A protein surface that mixes aromatic rings with charged side chains poses a double problem: a binder must cover the rings without stranding charges away from water or a partner. Our example is an MmcQ/YjbR family DNA-binding protein from Actinomycetes, paired with an 81-residue minibinder. All structures and binding effects here come from computation, and none is measured.

Target sequence: MTTESEWRAAAESLPEVTERPAWGMTCYRVRDKIFTSMDPDEPETVGVAVDKGERAALLAGEPEKYFVKEGHDDNYHWMRVRLTEVGAEELREVLEDAWRLKAPKRVVRTWEEGREGAVGG

Starting binder: MSREARELLEELERDLRPFSDSTRDVLRKLLQRTLAEAPEELKAEVVREFISSVRAKAAGKIDMFDLMARLQSIEDRVKAQ

The two are predicted to dock like this:
Amino acid sequence: MTTESEWRAAAESLPEVTERPAWGMTCYRVRDKIFTSMDPDEPETVGVAVDKGERAALLAGEPEKYFVKEGHDDNYHWMRVRLTEVGAEELREVLEDAWRLKAPKRVVRTWEEGREGAVGG
Amino acid sequence: MSREARELLEELERDLRPFSDSTRDVLRKLLQRTLAEAPEELKAEVVREFISSVRAKAAGKIDMFDLMARLQSIEDRVKAQ
């Protein structure tokens, strides 16, 4: 189980993340690109950016955690995550992947290099 | 921008009338950014895809999250050319 508060904390822990609502939803953005969102009327799920190949595997393998609704289109790179079915660590990894997809490659590279250095110190 | 693309933009504005001011503004910003990134020959297609997505939402075929996801994916494809 992962709470909305844990979702917010995980999103905010990533570099250059800001919160600005859009589409009637809470939205987290990196360099102004949305990578995760929560509809206040559906607080047990969040939307995340996701690689299409990874989405296909997750939907097939773990449909209790990851899903799409009617209107699914092979061209969009998003899925939904049931917060009630995922742990906070798993959600953090999903959000890191979503952030990585939307963040500029330099920002990703700098962050990953900083993590490598932080491990040493 | 072509005459076709401008006429499609007028059509899109009519389709947006049922949406809140804040949603219209977000969509316009996304459209403007996407058009700025798109080659001139693709701009009409971009606007047509926006119209199709907005109409799907208005018809109740998709929800607001899926509308956002479709429109963001159009921009992603334009950038990946």

Initially, binder helices 2 and 4 meet around the target's Trp23, and helix 4 also lies against the target's Tyr76 and Trp78. Each step mutates the reference, meaning the best binder so far, and its mutations are kept only if the variant outranks it.

## Step 1: Positions 66, 70 and 73

Mutating Asp66 to Glu, Arg70 to Leu and Ser73 to Glu is predicted to weaken binding greatly. The original helix 4 residues hydrogen-bond to the target, and Asp66 also pairs with its Arg80. The variant has no reliable modelled placement, so disruption of this polar network is only an inference.

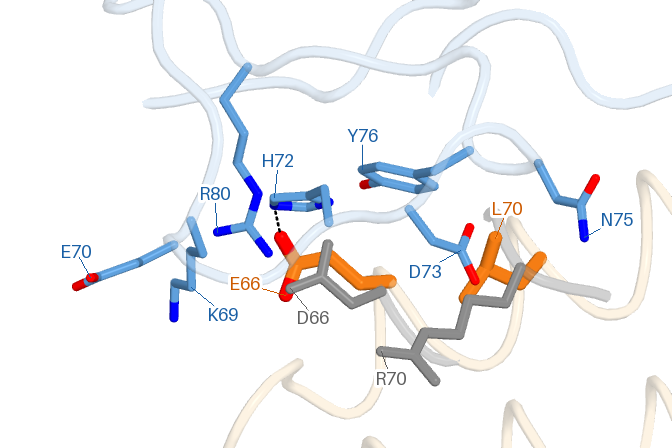
Asp66 to Glu and Arg70 to Leu, old side chains gray and new orange, with target residues including Tyr76 and Arg80 in blue. Here and below, any dashes link polar atoms that lie close in one sampled model; the text goes by what most predictions agree on, which may be fewer bonds.

## Step 2: Positions 26, 61 and 65

With Val26 to Tyr, Lys61 to His and Phe65 to Ala, the binder is predicted to bind far more weakly. Phe65 rests against the target's Met25, Gly47, Trp78 and Arg80. Alanine probably leaves that space unfilled, although the other mutations may contribute.

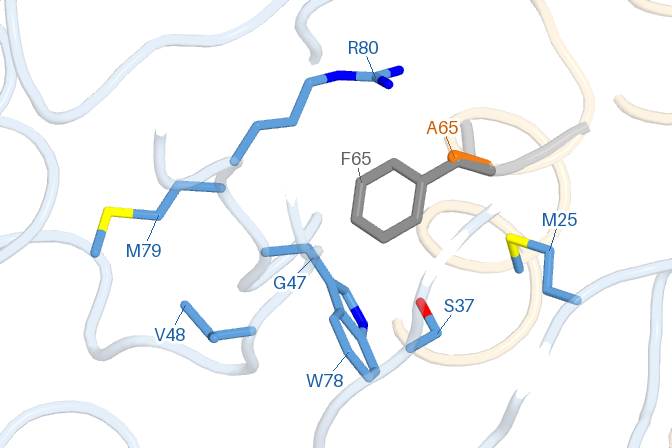
Phe65 to Ala, overlaid on the reference pose near target Met25, Trp78 and Arg80.

## Step 3: Positions 68 and 69

Met68 to Arg with Ala69 to Val is predicted to weaken binding sharply. Met68 lies among the target's Trp23, Met25, Ile34 and Trp78, nonpolar surroundings likely to disfavor a charge. Ala69 sits against target Tyr76 and Trp78, where branched valine may not fit.

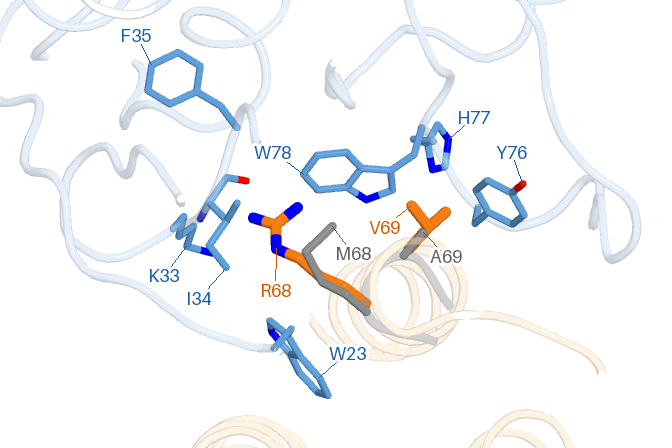
Met68 to Arg and Ala69 to Val, overlaid on the reference pose beside target Trp23, Tyr76 and Trp78.

## Step 4: Positions 68 and 72

The variant carrying Met68 to Phe and Gln72 to Met is predicted to bind much more weakly. Both original residues touch the target's Trp78. Hydrophobicity alone seems insufficient here: a rigid ring may fail to follow a contour that flexible methionine can.

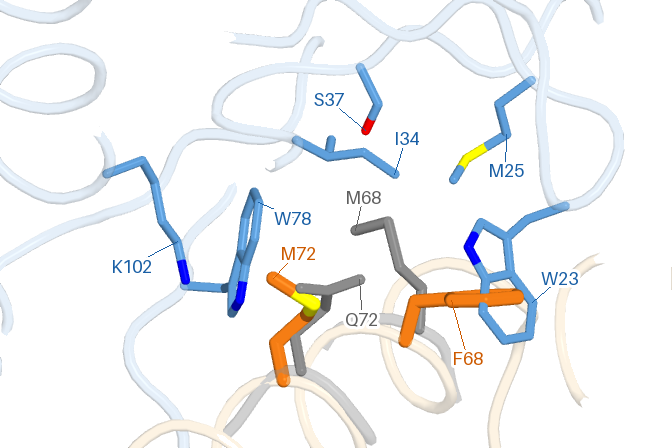
Met68 to Phe and Gln72 to Met, superimposed on the reference near target Met25 and Trp78.

## Step 5: Positions 26, 27 and 68

Together, Val26 to Ile, Leu27 to Val and Met68 to Phe are predicted to weaken binding severely. Each original side chain touches the target's Trp23. Phenylalanine at 68 again falls under suspicion, but neither step tests it alone.

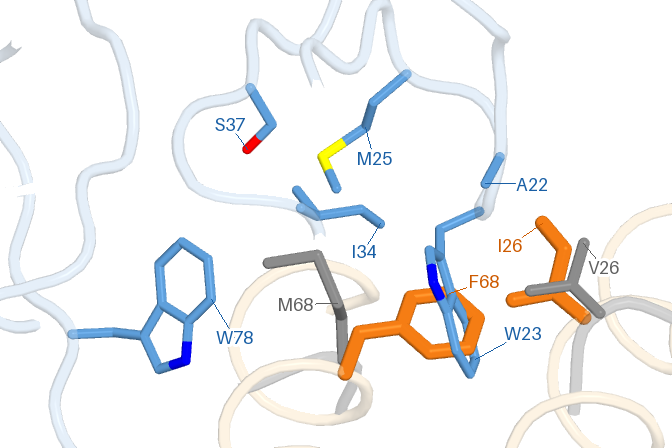
Met68 to Phe and Val26 to Ile, overlaid on the reference pose around target Ala22, Trp23 and Trp78.

## Step 6: Positions 61 and 71

Much weaker binding is predicted for Lys61 to Met with Leu71 to Tyr. Lys61, in a loop, only grazes the target's Glu70, whereas Leu71 leans on its Trp23. The bulky, more polar tyrosine is therefore the likelier cause.

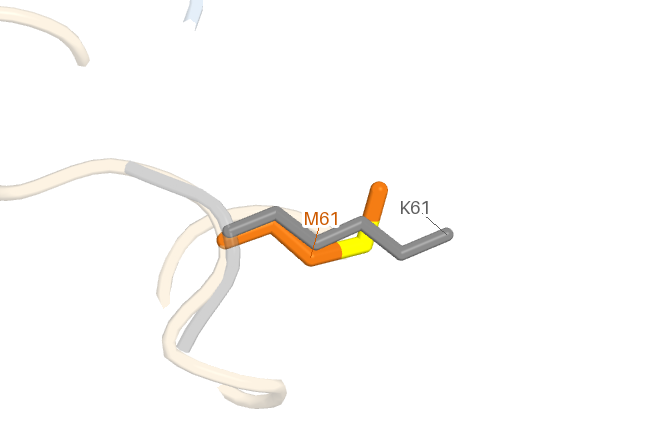
Lys61 to Met, overlaid on the reference pose, with no target residue near enough to draw.

## Step 7: Positions 27, 64 and 69

Leu27 to Trp, Met64 to Val and Ala69 to Met give a variant predicted to bind far more weakly. Leu27 and Met64 help enclose the target's Trp23. Tryptophan may crowd that ring and valine fall short of it, while methionine at 69 may lack room beside target Tyr76 and Trp78.

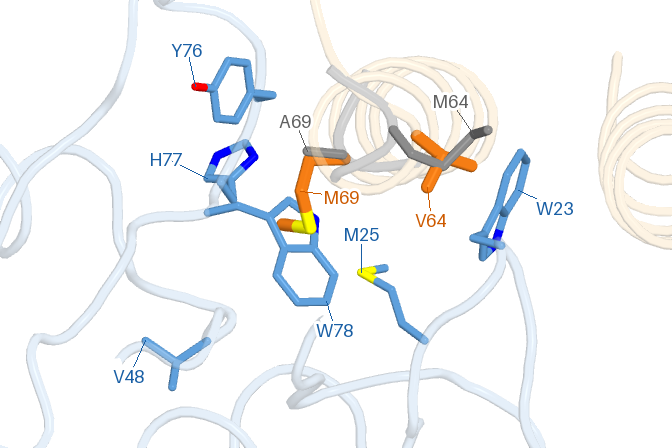
Ala69 to Met and Met64 to Val, superimposed on the reference near target Trp23, Tyr76 and Trp78.

## Step 8: Positions 76 and 77

Changing Asp76 to Tyr and Arg77 to Phe is predicted to weaken binding greatly. Asp76 forms a salt bridge with the target's Lys102, while Arg77 merely brushes its Asn75. Neutral rings cannot replace that charge pair, which plausibly explains the loss.

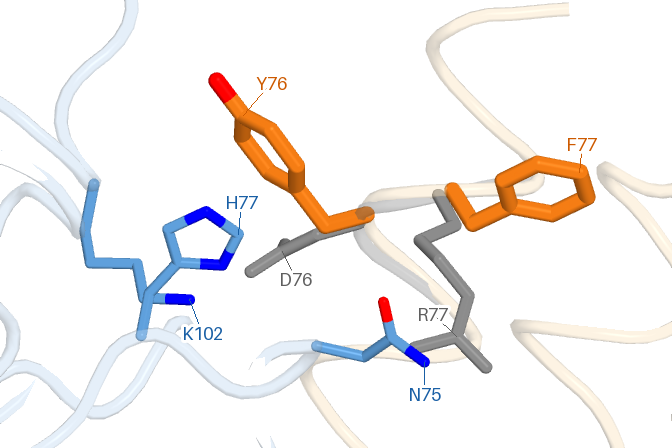
Asp76 to Tyr and Arg77 to Phe, overlaid on the reference pose beside target Asn75, His77 and Lys102.

## Step 9: Positions 63, 65 and 67

After Asp63 to Trp, Phe65 to Thr and Leu67 to Trp, the binder is predicted to bind much more weakly. Asp63 pairs with target Lys69 and Arg80, and Leu67 touches target Trp23. The lost charge, the missing Phe65 ring and the added bulk could each be responsible.

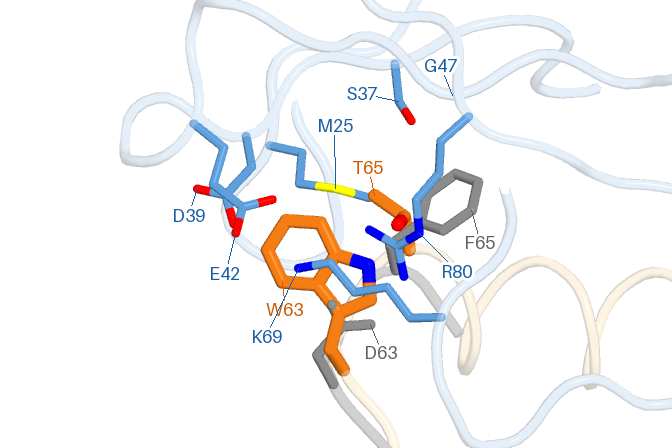
Phe65 to Thr and Asp63 to Trp, superimposed on the reference near target Met25, Lys69 and Arg80.

## Step 10: Positions 73 and 77

Ser73 to His with Arg77 to Thr is predicted to weaken binding. Ser73 lies against the target's Tyr76 and hydrogen-bonds to its His77 backbone, a close approach that histidine may not manage. As with every variant so far, the new placement is too uncertain to confirm this.

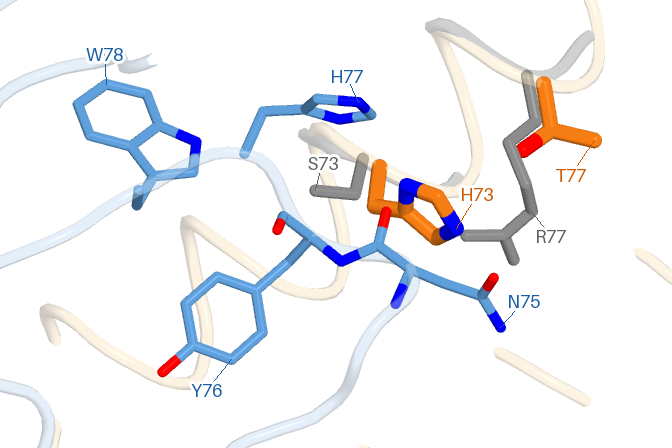
Ser73 to His and Arg77 to Thr, overlaid on the reference pose beside target Asn75, Tyr76 and His77.

## Step 11: Positions 26 and 27

With Val26 to Asp and Leu27 to Ala, the binder is predicted to bind far more tightly. Asp26 keeps valine's contacts with target Ala22 and Trp23 and adds a hydrogen bond to the Trp23 backbone. Ala27, though smaller, still touches that tryptophan. A carboxylate can accept a backbone hydrogen bond where valine cannot, which may anchor helix 2, but the two mutations are not separated. This variant becomes the reference.

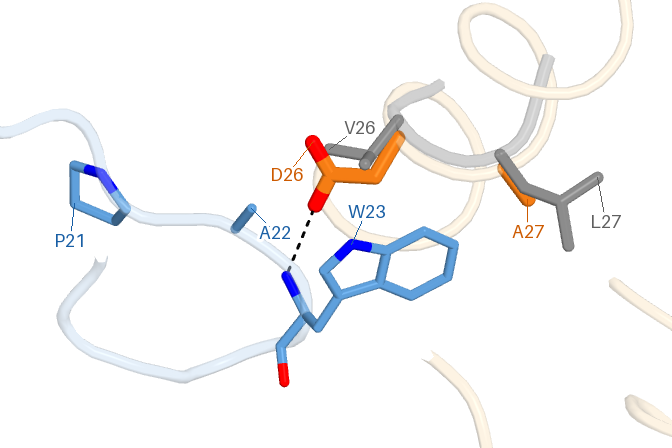
Val26 to Asp and Leu27 to Ala beside target Pro21, Ala22 and Trp23.

## Step 12: Positions 26 and 64

Asp26 to Leu with Met64 to Leu is predicted to weaken binding sharply. The binder docks differently, and Leu26, lacking the hydrogen bond, only skims target Trp23 and Gly24. Leu64 keeps contact with target Trp23, reaches its Gly24, Met25 and Pro40, and makes a backbone hydrogen bond to its Asp39. New contacts at one position need not mean a better interface.

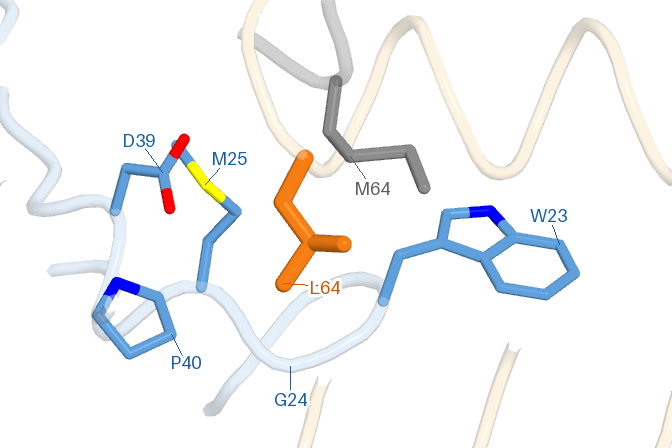
Met64 to Leu among target Trp23, Gly24, Met25, Asp39 and Pro40.

## Step 13: Positions 63 and 69

The variant with Asp63 to Leu and Ala69 to Leu is predicted to bind far more weakly. Removing Asp63 should ease repulsion from target Glu42, but sacrifices salt bridges to target Lys69 and Arg80. Leucine at 69 may also crowd the target's aromatic rings.

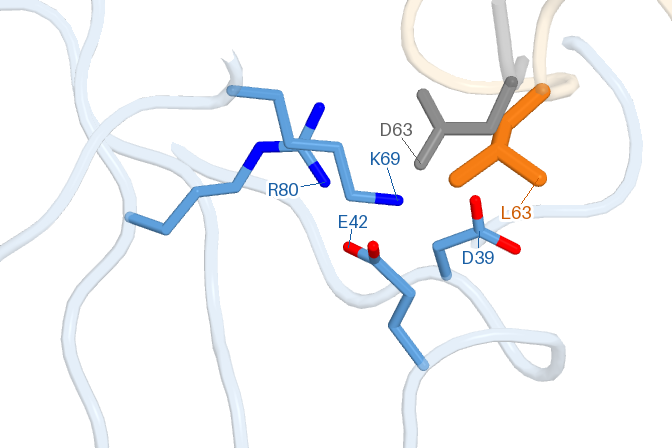
Asp63 to Leu near target Glu42, Lys69 and Arg80.

## Step 14: Positions 23 and 66

Mutating Thr23 to Gly and Asp66 to Leu is predicted to weaken binding severely. In this reference, Asp66 hydrogen-bonds to target His72 and pairs with target Arg80, and leucine can do neither. Glycine removes a side chain touching target Trp23 and may loosen helix 2.

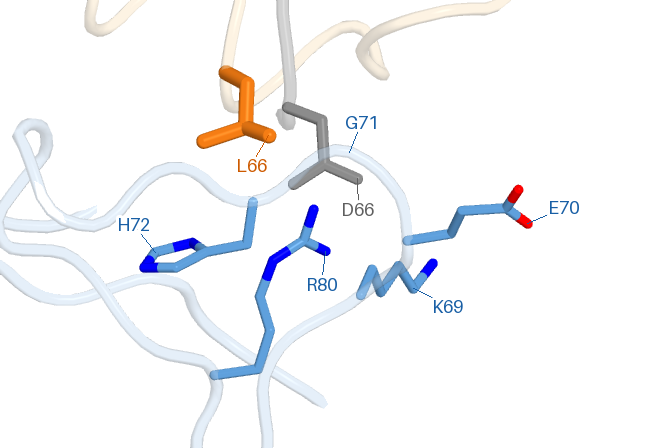
Asp66 to Leu near target Lys69, His72 and Arg80.

## Step 15: Positions 72 and 79

Gln72 to Ser with Lys79 to Glu is predicted to strengthen binding. Where glutamine had only marginal contact, Ser72 nestles against target Trp78 and hydrogen-bonds to target Lys102. Glu79 turns repulsion from target Lys33 into a salt bridge. Either mutation could explain the gain.

Elsewhere, binder Arg33 pairs with target Asp32 and binder Lys29 approaches target Arg20, while Leu30 and Met68 lose touch with target Trp23 and Ile34, respectively. Both mutations enter the reference.

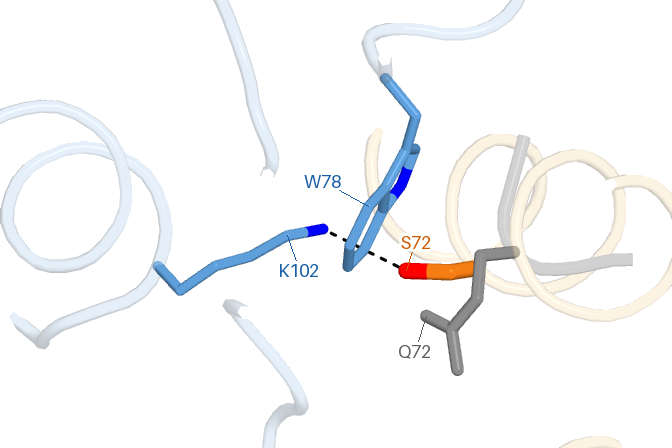
Gln72 to Ser beside target Trp78 and Lys102.

## Step 16: Positions 29, 36 and 70

Lys29 to Glu, Ala36 to Gly and Arg70 to Gly yield a binder predicted to bind more tightly. Glu29 replaces a like-charge encounter with salt bridges to target Arg20 and Arg29. Position 36 has no persistent contact before or after. Gly70 gives up arginine's hydrogen bond to the target's Gly71 backbone and nearly all its packing, and binder Arg33 loses its salt bridge. The charge reversal probably outweighs these losses, though it is not tested alone. All three mutations are kept.

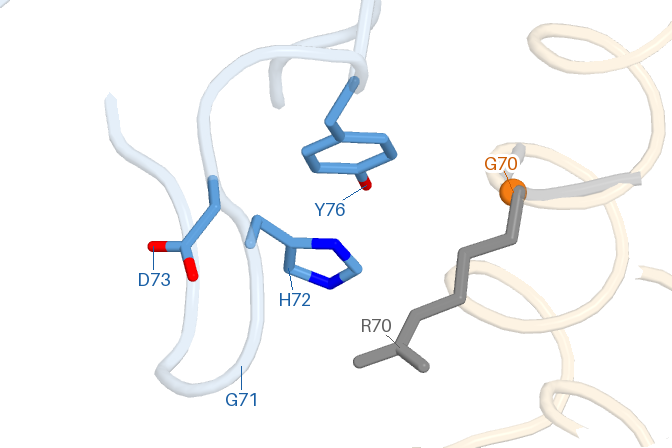
Arg70 to Gly near target Gly71, Asp73 and Tyr76.

## What this target asks of a binder

The best design combines steps 11, 15 and 16 and is predicted to bind far more tightly than the start, with a confidently modelled interface.

Final binder: MSREARELLEELERDLRPFSDSTRDDARELLQRTLGEAPEELKAEVVREFISSVRAKAAGKIDMFDLMAGLSSIEDRVEAQ

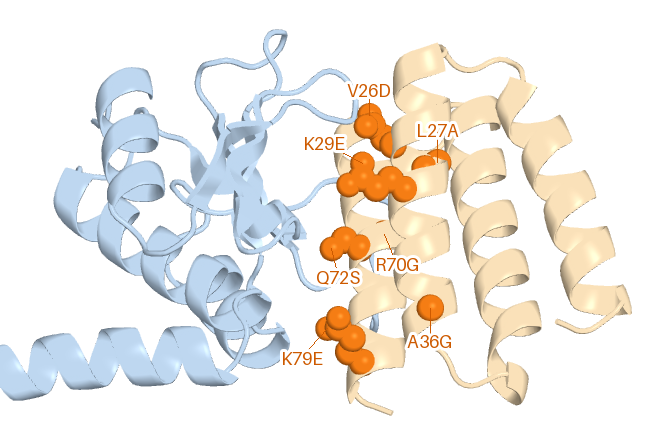
The final complex, with the target pale blue, the binder pale orange and side chains that differ from the start as orange spheres.

Because mutations always come in groups, preferences at single positions are inferences. The predictions favor a closely fitted, largely nonpolar center: binder Thr23, Ala27, Met64, Leu67, Met68 and Leu71 around target Trp23, and aromatic Phe65 against target Met25 and Trp78. Small residues at binder positions 69, 72 and 73 suit the target's stretch from Asn75 to Trp78.

Around this center, the predictions favor acidic side chains. Binder Asp26 hydrogen-bonds to the target backbone, while Glu29 meets target Arg20 and Arg29, Asp63 and Asp66 share target Arg80, Asp76 meets target Lys102, and Glu79 meets target Lys33. They disfavor trading these acids for nonpolar residues, facing the target's positive charges with lysine, shrinking Phe65, putting a charge or ring at 68, and adding bulk at 67, 69, 71 or 73.